Engineer: The target is a bacterial RNA polymerase sigma-70 region 4 domain-containing protein.

Target sequence: MTPEERQKHAYNLHYRHGMKWREIGEELGGVSVTRARALANSYEQKKEDIKKAVTVWEEKLVLRCNGMGVVDCLRDLNLLNNPESLVLAGPRHLLKEKKMNRKNLSAIADLLQEFGYVKDARTWLGSKPRRRTHCPHCGRKI

Starting minibinder: QHEFKRRMKALSRRYQAAEALAEEVERRIRRGPSEELDRMLDALEEIEDRIERAARELLREYRRARAAQ

Analyst: All structures and binding outcomes here are a model's predictions, not measurements.

Engineer: The first candidate changes binder Pro33 to Tyr, Asp38 to Glu, Leu41 to His and Arg56 to Ile. What happens?

Analyst: Pro33 grazes target His17, Asp38 bonds to target Arg16 and His17, Leu41 rests against that arginine, and Arg56 pairs with target Glu59. The calculation strongly disfavors the set. No reliable pose emerges, so no single replacement can be blamed.

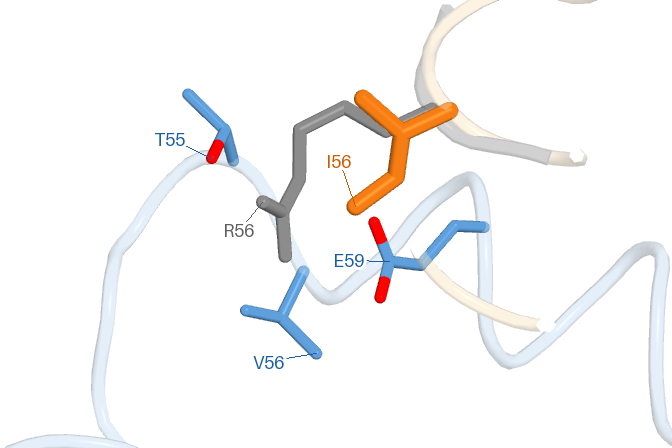
Arg56 to Ile, overlaid on the earlier pose near target Thr55, Val56 and Glu59, with the old side chain gray, the new orange and target residues blue. These views use one predicted model apiece and draw its polar contacts as dashes; a bond that most other predictions lack is treated as absent in the text.

Engineer: What about Glu19 to Gln with Asp42 to Tyr?

Analyst: Glu19 forms a salt bridge with target Arg64, and Asp42 with target Lys8 and Arg16. This candidate is inferior by the score. Gln19 hydrogen-bonds to Arg64, but Tyr42 finds no steady partner, and binder Asp38 and Leu41 lose contacts. These basic sites probably prefer acidic partners.

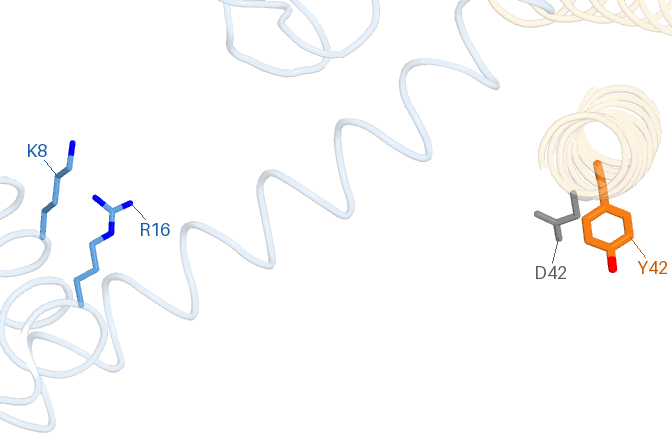
Asp42 to Tyr beside target Lys8 and Arg16.

Engineer: And Lys5 to Thr with Leu59 to Glu?

Analyst: Both touch target Met68; Lys5 also pairs with target Asp72, while Leu59 lies against target Glu58 and Glu59. The pair is predicted to be severely deleterious. Placement becomes uncertain, plausibly because a negative charge replaces a hydrophobic contact beside two acids.

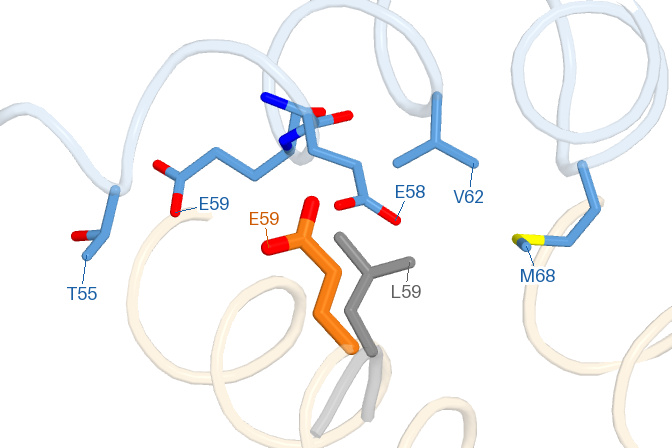
Leu59 to Glu on the earlier pose, near target Glu58, Glu59, Val62 and Met68.

Engineer: How do Ser12 to Thr, Gln16 to Val, Pro33 to Leu and Glu52 to Tyr fare?

Analyst: Ser12 and Gln16 hydrogen-bond to target Leu63 and Asn66, Pro33 brushes target His17, and Glu52 pairs with target Lys60. By the model, binding is much less likely. There is no dependable pose, though valine's inability to make glutamine's side-chain hydrogen bonds may contribute.

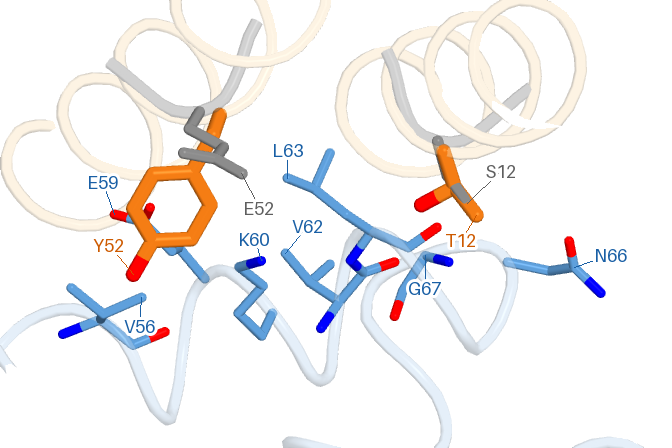
Ser12 to Thr and Glu52 to Tyr on the earlier pose, near target Lys60, Leu63 and Asn66.

Engineer: Suppose the replacements are Gln16 to Asp and Ala55 to Phe?

Analyst: Gln16 bonds to target Asn66 and the backbone of target Leu63, the residue Ala55 nestles against. This is far inferior by the score, and the complex is unresolved. Aspartate may be too short and cannot donate those hydrogen bonds, while phenylalanine may crowd Leu63.

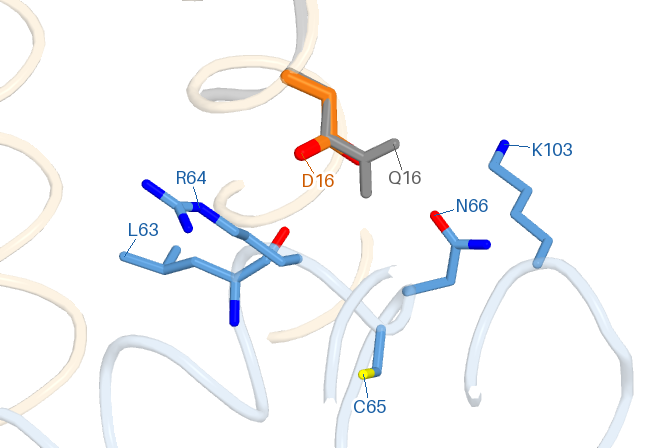
Gln16 to Asp on the earlier pose, near target Leu63, Arg64 and Asn66.

Engineer: What of Ser34 to Ala with Asp42 to Arg?

Analyst: Ser34, in the binder's loop, skims target His17; Asp42 bridges target Lys8 and Arg16. The calculation heavily disfavors this pair and cannot place it confidently. Repulsion between the new arginine and those positive residues is a likely cause.

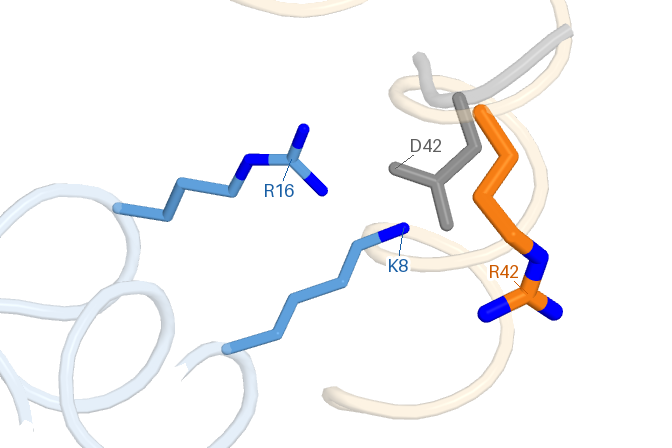
Asp42 to Arg on the earlier pose, beside target Lys8 and Arg16.

Engineer: And Lys5 to Asn with Met8 to Leu, in the first helix?

Analyst: Lys5 contacts target Met68 and Asp72, and Met8 sits against target Val62 and Met68. The pair is predicted to be beneficial, and both enter the working design. Asn5 gives up the salt bridge but bonds to Met68's backbone, while Leu8 keeps the hydrophobic contacts. Binder Ser12 and Gln16 gain hydrogen bonds, suggesting a better seated helix, though neither replacement is isolated.

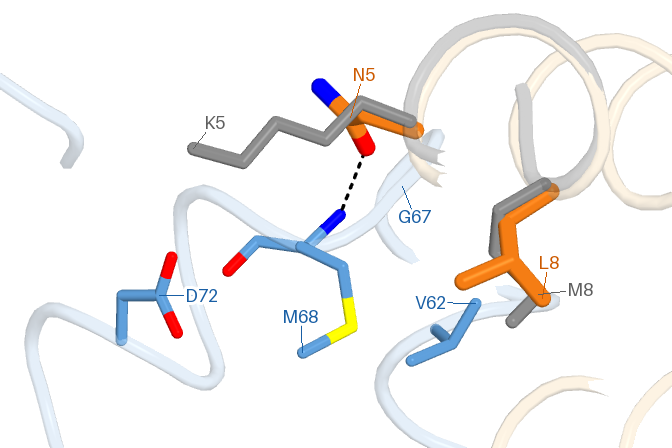
Met8 to Leu and Lys5 to Asn near target Val62, Met68 and Asp72.

Engineer: From there, what about Leu8 to Phe, Ser12 to Tyr, Arg56 to Val and Arg63 to Val?

Analyst: Leu8 meets target Val62 and Met68, and Ser12 bonds to target Leu63 and Asn66. Arg56 now only grazes the target, while Arg63 pairs with target Glu58. Binding becomes far less likely, by the model. No trustworthy pose remains; perhaps the aromatic rings cannot fit so near the target's backbone.

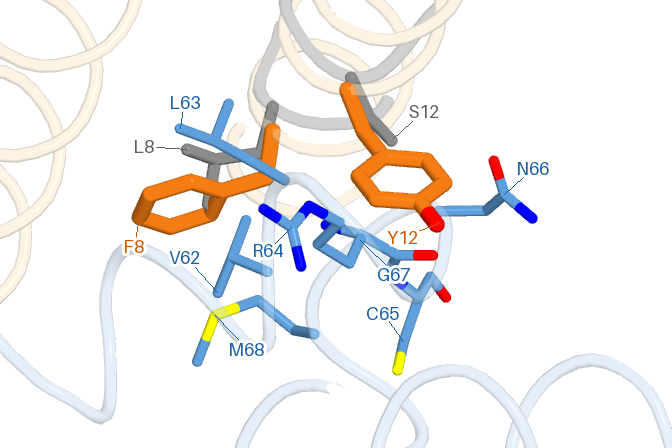
Ser12 to Tyr and Leu8 to Phe on the earlier pose, near target Val62, Leu63, Asn66 and Met68.

Engineer: How about Phe4 to Val, Tyr15 to Ala, Ser34 to Asp and Arg63 to Met?

Analyst: Phe4 and Ser34 lack steady contacts, Tyr15 bonds to target Lys60 and covers target Leu63, and Arg63 bridges to target Glu58. The set is predicted to be strongly deleterious. Its placement is uncertain, possibly from losing both the ring's packing and the salt bridge.

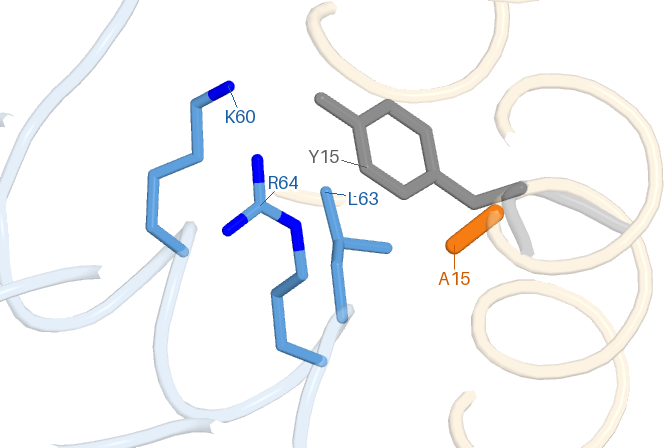
Tyr15 to Ala on the earlier pose, near target Lys60, Leu63 and Arg64.

Engineer: What follows from Asp42 to Tyr with Leu59 to Trp?

Analyst: Asp42 pairs with target Lys8 and Arg16; Leu59 fits among target Glu58, Glu59, Val62 and Met68. By the score, this is far inferior, with no credible pose. Tyr42 appeared in a milder setback earlier, so tryptophan's bulk may add harm, although the backgrounds differ.

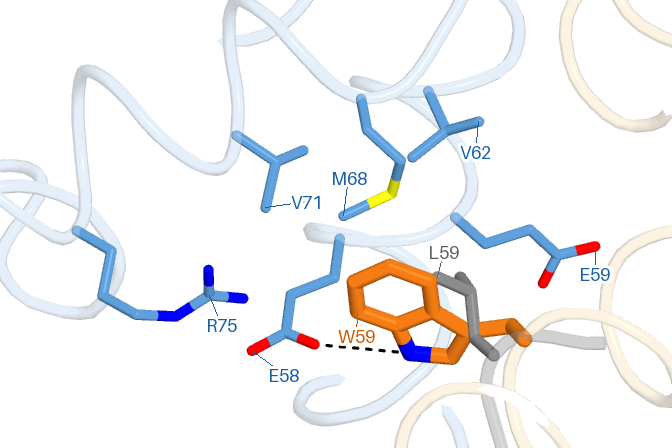
Leu59 to Trp among target Glu58, Glu59, Val62 and Met68.

Engineer: And Leu11 to Met, Gln16 to Leu, Asp42 to Leu and Arg66 to Tyr?

Analyst: Leu11 brushes target Leu63, Gln16 bonds to target Leu63, Arg64 and Asn66, Asp42 holds its salt bridges, and Arg66 sits near the like-charged target Arg75. The calculation disfavors this candidate. Met11 stays marginal, Leu16 merely leans on Arg64, and Leu42 and Tyr66 have no lasting partners. Lost polar bonds probably explain the decline.

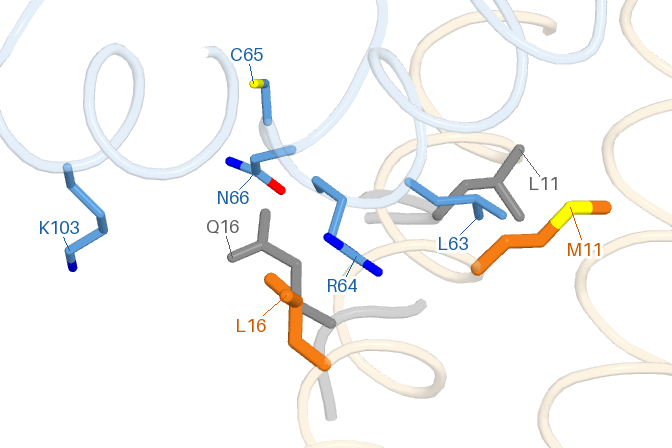
Gln16 to Leu and Leu11 to Met near target Leu63, Arg64 and Asn66.

Engineer: What about Glu19 to Ala, Leu41 to Met, Asp42 to Ile and Ala55 to Met?

Analyst: On the target, Glu19 pairs with Arg64, Leu41 touches Arg16, Asp42 bridges Lys8 and Arg16, and Ala55 meets Leu63. This candidate is much less likely to bind, by the model, and has no settled pose. Removing both acids may be costly, as may enlarging Ala55.

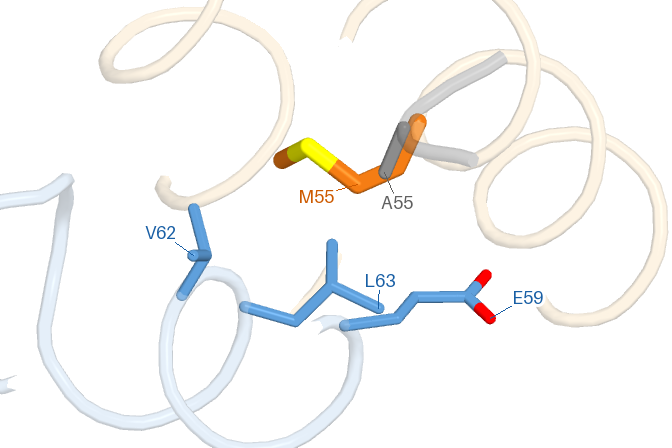
Ala55 to Met near target Glu59, Val62 and Leu63.

Engineer: How do Phe4 to Leu, Glu23 to Arg, Glu52 to Leu and Glu57 to Lys fare?

Analyst: Only Glu52 has steady contacts, bonding to target Thr55 and Lys60. The calculation favors the set, and all four join the working design. Leu52 lies against target Lys60 and Leu63, while the other three make no steady contact. Binder Ile51 gains packing with Leu63, and binder Tyr62 bonds to target Asp72. Better hydrophobic coverage may be responsible, but overall charge changes too.

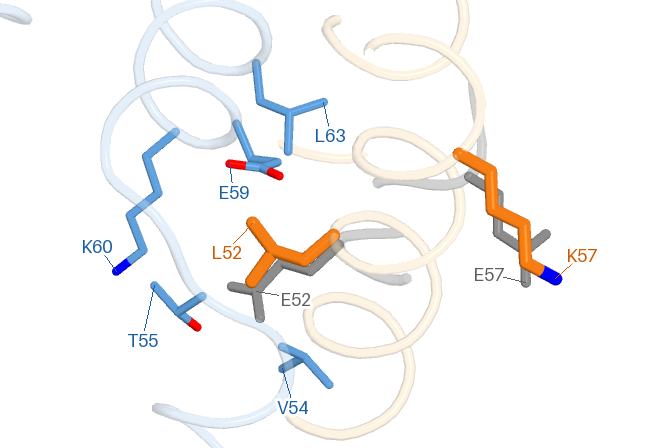
Glu52 to Leu and Glu57 to Lys near target Thr55, Glu59, Lys60 and Leu63.

Engineer: And Glu45 to Asp with Ile51 to Val, in the second helix?

Analyst: Glu45 pairs with target Arg16 and Lys47, and Ile51 touches target Leu63. The pair is predicted to be neutral and is not kept. The shorter side chains still reach Arg16 and Leu63, suggesting that the Lys47 bridge is dispensable.

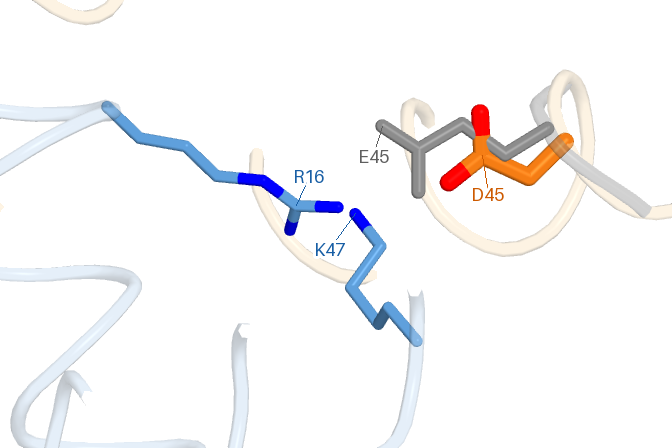
Glu45 to Asp beside target Arg16 and Lys47.

Engineer: What of Arg30 to Tyr with Asp38 to Ser?

Analyst: Arg30 skims target Arg16, while Asp38 bonds to target Arg16 and His17. The score is about level, so the working design stands. Tyr30 has no steady partner and Ser38 only grazes those residues. The contacts don't explain why these losses are tolerated.

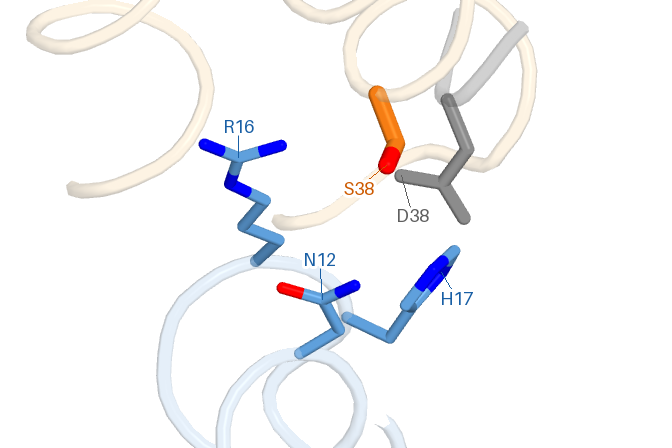
Asp38 to Ser near target Asn12, Arg16 and His17.

Engineer: And Gln1 to Leu with Pro33 to Gly?

Analyst: Gln1 has no steady contact, and Pro33 rests on target His17. This candidate is superior by the score, and both replacements are kept. Leu1 remains unengaged, Gly33 just brushes His17, and binder Arg56 shifts its hydrogen bond from the backbone of target Ala53 to that of Thr55. A more flexible loop might help, but the contacts give no clear explanation.

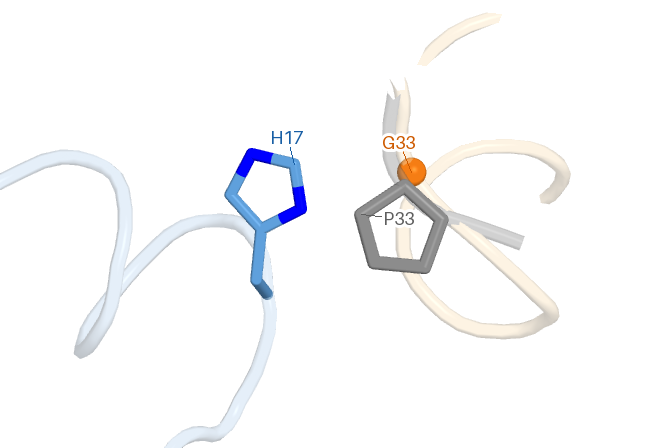
Pro33 to Gly beside target His17.

Engineer: Which design is best overall?

Analyst: The one carrying Gln1 to Leu, Phe4 to Leu, Lys5 to Asn, Met8 to Leu, Glu23 to Arg, Pro33 to Gly, Glu52 to Leu and Glu57 to Lys. It is far superior to the start by the score, with a confidently predicted interface.

Final sequence: LHELNRRLKALSRRYQAAEALAREVERRIRRGGSEELDRMLDALEEIEDRILRAARKLLREYRRARAAQ

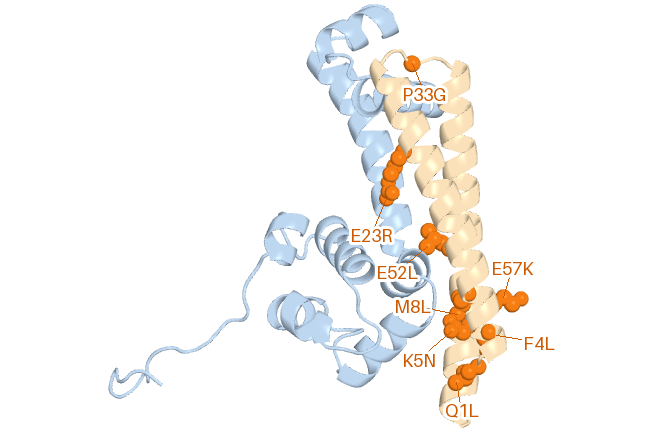
The final complex, with the target pale blue, the binder pale orange and side chains that differ from the start as orange spheres.

Engineer: What does this target want from a binder?

Analyst: The predictions favor moderately sized hydrophobic side chains around target Val62, Leu63 and Met68: binder Leu8, Leu52 and Leu59, supported by Tyr15 and a small Ala55. They favor hydrogen bonds from binder Asn5, Ser12 and Gln16 to the nearby target backbone. Charges are best matched, with binder Asp42 facing target Lys8 and Arg16, Glu19 facing target Arg64, and Arg63 facing target Glu58.

Because replacements come in groups, individual preferences remain inferences. Still, the predictions argue against bulky residues at binder positions 8, 12 and 55, an acid or tryptophan at 59, and giving up either the glutamine at 16 or the negative charge at 42.